Side-chain changes in a minibinder against an actinomycete protein

The target is a pyridoxamine 5'-phosphate oxidase N-terminal domain-containing protein from Actinomycetes, possibly a single domain of it.

Target sequence: MTAEAAFVPIRAALAEAADYWVCTVRADGRPHTVPVWGVWWRDSLVFSTVGGSVKARNLRGNARASVHLSSAQEVVILDGTAAEVTDEAELAEIGALFDAKYAGGAAGSYDLVTARQHGMAICAVRAEVVRQWTSDDMFRSRRFSFAADGSLSLAEAGLPAVAEQVA

Starting 79-residue minibinder: SLEEIVDKFLKKKGVAEATIKKLIPIALAFALEPYSGDKEAKWLQKQLKKATSEEYELVVKAAAKVQRWMDGEDVDNDD

Backbone model:
Amino acid sequence: MTAEAAFVPIRAALAEAADYWVCTVRADGRPHTVPVWGVWWRDSLVFSTVGGSVKARNLRGNARASVHLSSAQEVVILDGTAAEVTDEAELAEIGALFDAKYAGGAAGSYDLVTARQHGMAICAVRAEVVRQWTSDDMFRSRRFSFAADGSLSLAEAGLPAVAEQVA
Amino acid sequence: SLEEIVDKFLKKKGVAEATIKKLIPIALAFALEPYSGDKEAKWLQKQLKKATSEEYELVVKAAAKVQRWMDGEDVDNDD
């Protein structure tokens, strides 16, 4: 199975989740974790937040972020780097995804250009690593690594590899 | 309370009392969006479309103060 084929259901889970937990780092190093709404766009988890929020300040000082889905039984964890989206065409694409997901498809409900003008920040966490497993099959845990050109590689953790590292 | 945070902020900005009463639930819905359902989210987007530019900006700033307070920051002395 190719990495791309193995990632298809995981990408679907990332796109379909209603909520995401976003982990950021404060200036003093303390972690910060809050839920957000978001959409999957161009190998990124994108969320909208108020520009004066703690998470927005954290990301401006340290762009490293972790995003995970809600279940501890069907685990999906994304590690990546955040950037603010400012291009109006990109904001329109993302807004349409928000419309589809949270507004029943009503076009123009999420006007992200206007939202940014009023103090919102649109943050895209670009996936660098996605880890996935289920609690009933942890020996098939998967690690997907994203190259700069967007290609995927897959590593699976096995019991012999874990035992050698612990020893 | 979260209502008091929004009320104090809007009063400090010179907002009329009737407008404050209108904006408080919108600001709280905005601040607490990830905890809401589809019906509440649709209501919020409808309110934001009706809002003037000034009202929208006030709601965003008030929501930021609520989120900061929930994260343990002191918001009493902010601008």

Every structure and binding outcome here comes from computation rather than experiment.

The binder's second helix lies against target Pro35, Val36, Trp37 and Met120, while its third reaches Trp37 and the target loop from Gly108 to Tyr110. Its fourth helix runs from target His118, across Val50, to His32 and Val54. Just beyond, binder Glu73 forms a salt bridge with target Arg57. All mutations are in the binder.

1. According to the prediction, tyrosine in place of Val60 makes the binder much worse at holding the target. Valine nestles against target Val50, Gly119 and Met120. A large ring may not fit there, but the variant cannot be placed reliably, so its contacts are unknown.

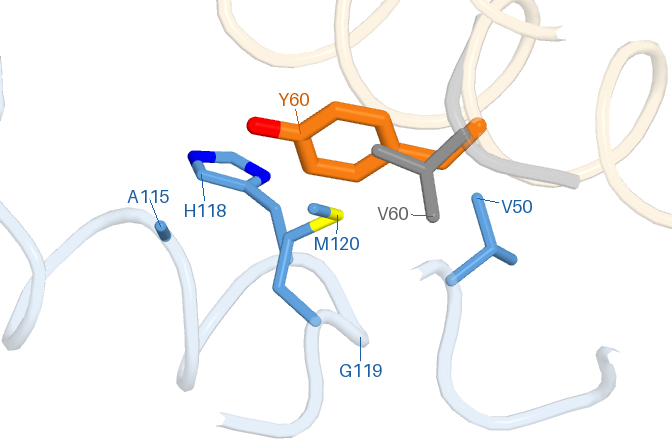
Tyrosine (orange) in place of Val60 (gray), with target residues including Val50, Gly119 and Met120 in blue. Only one of the repeated predictions is pictured each time, with dashes for its possible hydrogen bonds; a bond that most other predictions lack is treated as absent in the text.

2. The variant with isoleucine in place of Glu73 is predicted to be a weaker binder than the running best, still the starting design. Isoleucine has no charge to pair with target Arg57, a plausible cause, although the variant's position on the target is uncertain.

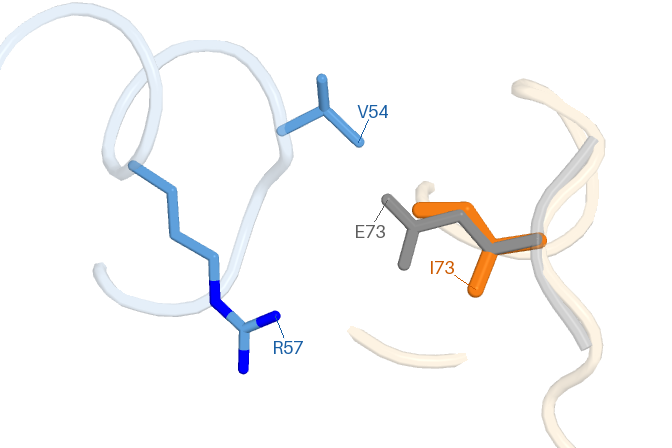
Isoleucine in place of Glu73, with target Val54 and Arg57.

3. Next comes lysine in place of Asp38. This binder is computed to bind far more strongly than the running best. The aspartate, in the third helix, has no stable partner, whereas lysine hydrogen-bonds to the backbone of target Lys101. Binder Phe30 also gains contact with target Val50, and binder Gln67 a hydrogen bond to target Lys55. Longer reach or reversed charge may explain the gain, and Lys38 is carried forward.

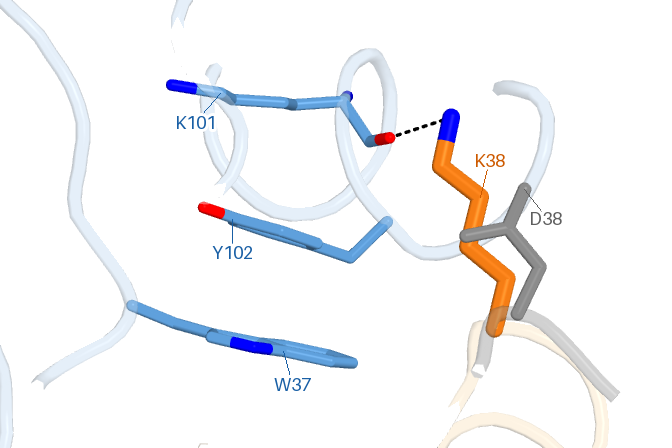
Lysine in place of Asp38, with target Trp37, Lys101 and Tyr102.

4. In comparison to the running best, the binder carrying phenylalanine in place of Tyr56 shows a large loss of predicted affinity. The ring still meets target His118 and adds Ala115, but binder Ser53 lets go of His118 and binder Lys38 loses its hydrogen bond. Removing the hydroxyl may alter how the binder sits.

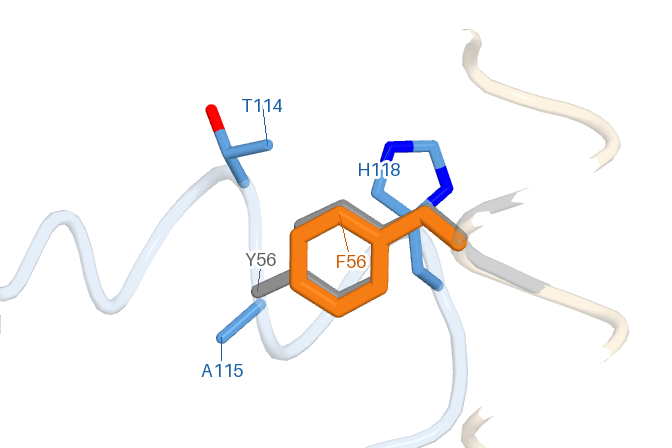
Phenylalanine in place of Tyr56, with target Thr114, Ala115 and His118.

5. The modelled outcome of proline in place of Leu44 is a large loss of binding. Neither residue consistently touches the target, but proline probably distorts the third helix. In keeping with that, binder Lys38 and Lys49 lose their hydrogen bonds to the target backbone, and binder Ala41 leaves target Trp37.

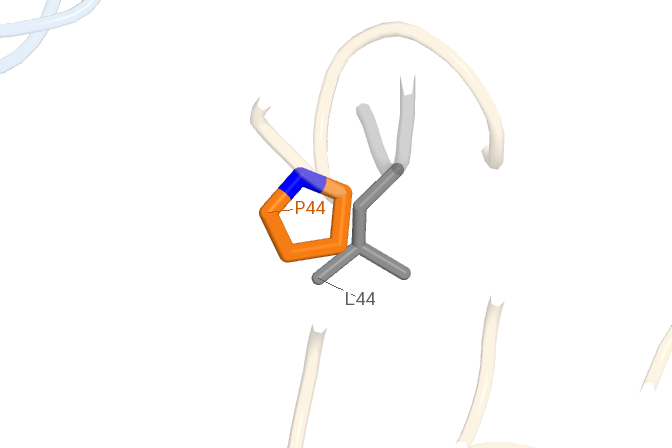
Proline in place of Leu44, with no target residue near enough to show.

6. With serine in place of Ala63, predicted binding gets worse. Both residues only graze target Val50 from the fourth helix, so the contacts do not explain the loss.

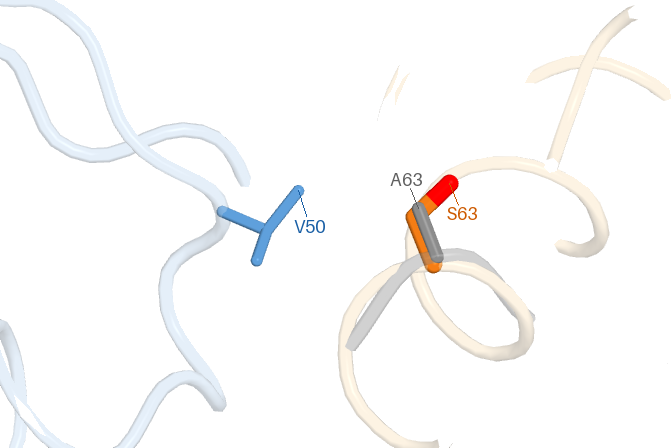
Serine in place of Ala63, with target Val50.

7. The prediction is that glycine in place of Glu33 makes the binder worse at holding the target. Glutamate rests against target Trp37, which glycine scarcely reaches. Binder Pro34 and Lys38 pick up contacts, but binder Lys38 and Ser53 lose hydrogen bonds. The missing side chain and a more flexible second helix could both contribute.

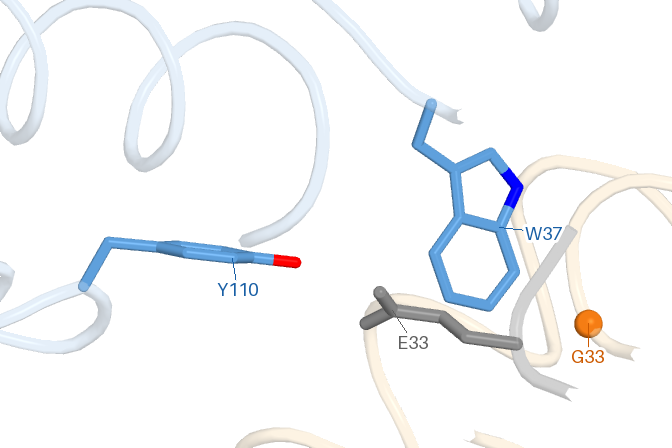
Glycine in place of Glu33, with target Trp37 and Tyr110.

8. The variant with valine in place of Pro34 is expected to be a much weaker binder than the running best. Valine keeps proline's contacts with target Pro35 and Val36 and adds Trp37, yet the binder loses contacts elsewhere, at target Val50, Lys55 and Ser109. Proline's rigidity may help align the wider interface.

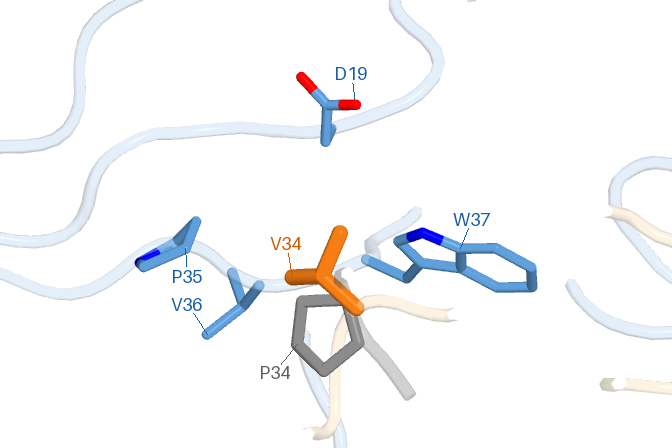
Valine in place of Pro34, with target Pro35, Val36 and Trp37.

9. Consider methionine in place of Arg68. This binder is modelled to bind more weakly than the running best. Arginine sits near the like charge of target Arg57, so a neutral residue might seem preferable. However, methionine only brushes target Gly52 and Arg57, and binder Gln67 loses its bond to target Lys55, which may outweigh any relief.

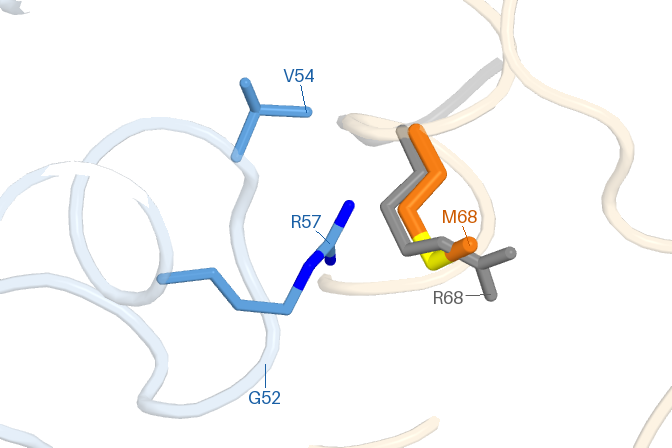
Methionine in place of Arg68, with target Gly52, Val54 and Arg57.

10. Compared with the running best, the binder carrying glutamine in place of Gly37 shows essentially no change in computed affinity. This loop glycine skims target Trp37, and glutamine finds no lasting partner, though binder Lys38 gains contact with target Tyr102. Glycine stays.

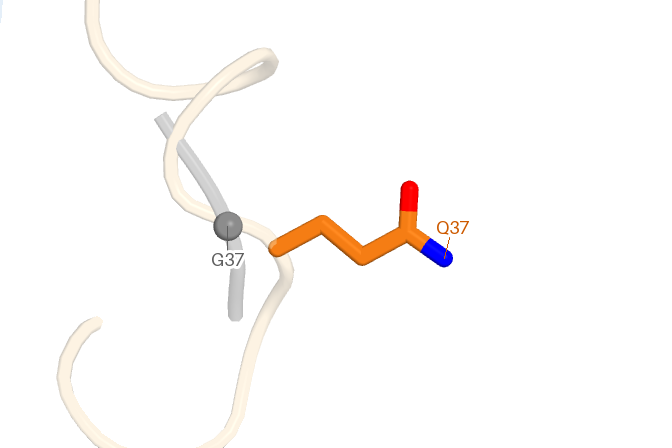
Glutamine in place of Gly37, with no target residue near enough to show.

11. The predicted outcome of leucine in place of Ser36 is a gain in binding. Both loop residues touch target Trp37 only lightly, but the backbone of binder Pro34 now hydrogen-bonds to that tryptophan, while binder Lys38 loses its bond to target Lys101. Leucine may act indirectly, by settling the loop, and it joins Lys38 in the running best.

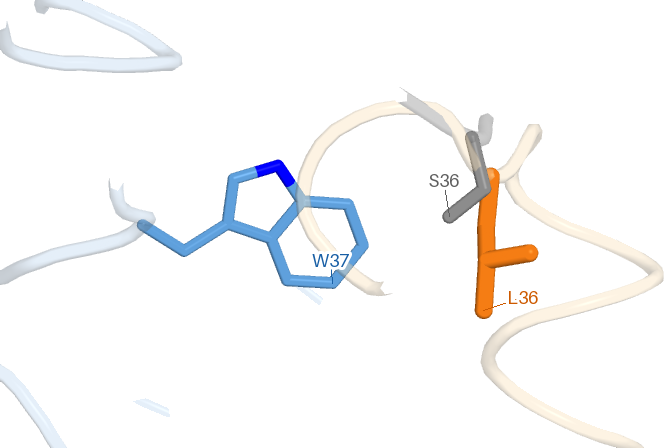
Leucine in place of Ser36, with target Trp37.

12. When it comes to valine in place of Asp71, modelled binding gets worse. Valine still lies against target His32 and Val54 but cannot make aspartate's hydrogen bond to His32, which suggests that the polar link matters.

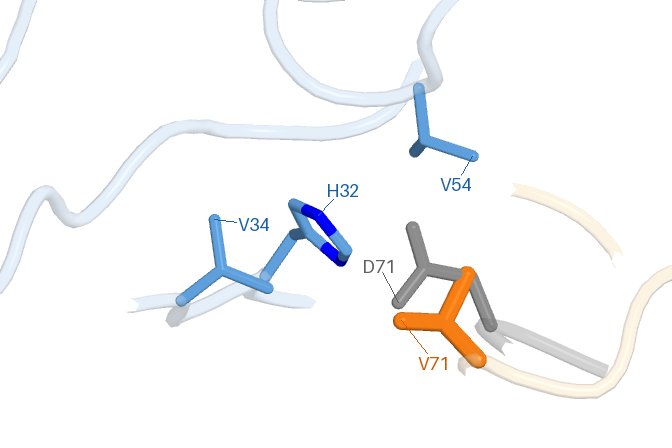
Valine in place of Asp71, with target His32, Val34 and Val54.

13. According to the prediction, leucine in place of Phe30 makes the binder better at holding the target. Both side chains reach from the second helix to target Val50 and Met120, so the contacts alone give no reason. The smaller, more adaptable leucine may fit this hydrophobic patch more comfortably, and it is carried forward.

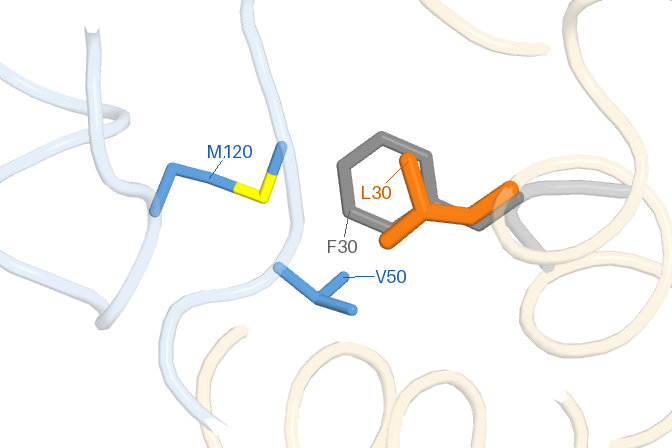
Leucine in place of Phe30, with target Val50 and Met120.

14. The variant with aspartate in place of Glu57 is about level with the running best in predicted binding. The shorter acid turns a simple contact with target His118 into a hydrogen bond, but binder Ser53 loses its own bond to that histidine. The two changes may cancel, and glutamate stays.

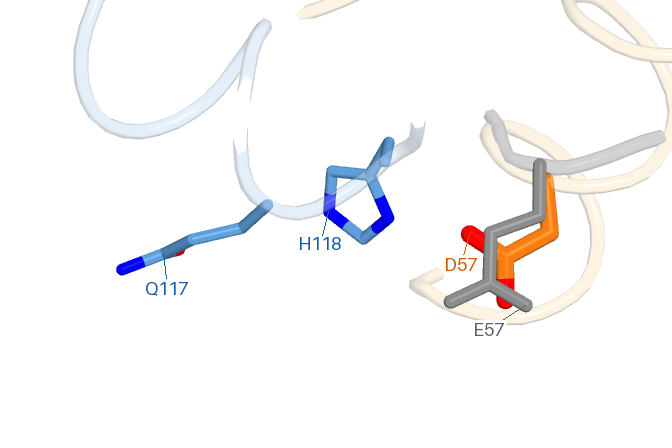
Aspartate in place of Glu57, with target Gln117 and His118.

15. Take glutamate in place of Ala64. This binder is computed to bind about as strongly as the running best. Like alanine, glutamate meets target Val50 and Gly52. Binder Leu30 and Val60 lose touch with Val50, perhaps offset by binder Tyr56 reaching target Thr114. Alanine stays.

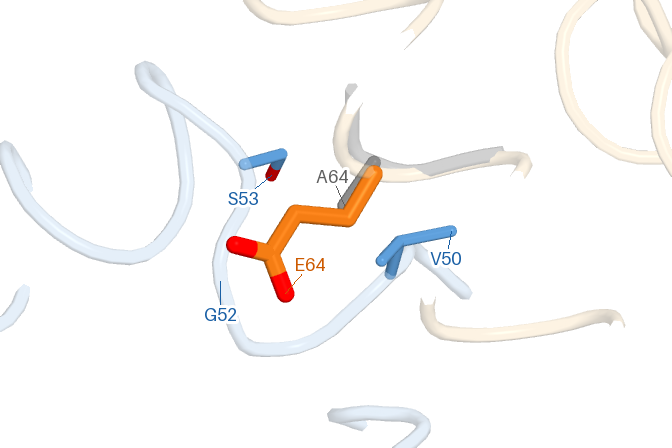
Glutamate in place of Ala64, with target Val50, Gly52 and Ser53.

The best design overall is variant 13, which carries Leu30, Leu36 and Lys38. It is predicted to bind far better than the start, and its interface is modelled with confidence.

Final sequence: SLEEIVDKFLKKKGVAEATIKKLIPIALALALEPYLGKKEAKWLQKQLKKATSEEYELVVKAAAKVQRWMDGEDVDNDD

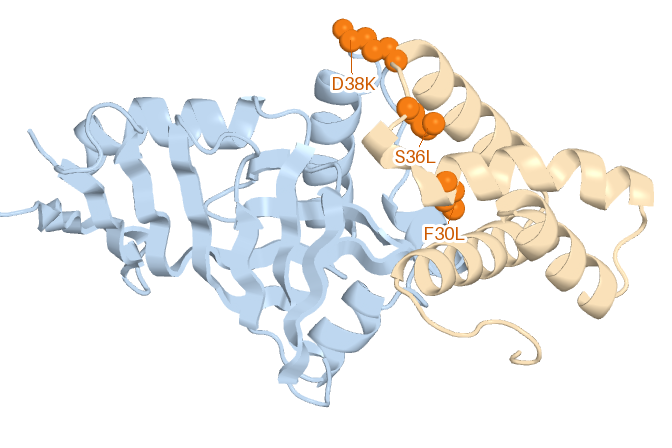
The final complex, with the target pale blue, the binder pale orange and the mutated side chains as orange spheres.

Against target Val50 and Met120, the predictions favor modestly sized hydrophobic side chains: leucine at binder position 30 and valine at 60, rather than aromatic rings. Around target Trp37, they favor binder Glu33, Pro34 and Leu36. Lysine is strongly preferred to aspartate at binder position 38, although its hydrogen bond does not persist in the final model.

They also favor keeping polar partners: binder Tyr56 beside target His118, binder Asp71 at target His32, and binder Glu73 at target Arg57. Binder positions 37, 57 and 64 tolerate the replacements tried. The predictions argue against proline at binder position 44, glycine at 33, serine at 63 and methionine at 68, even where the original residue seems to offer the target little.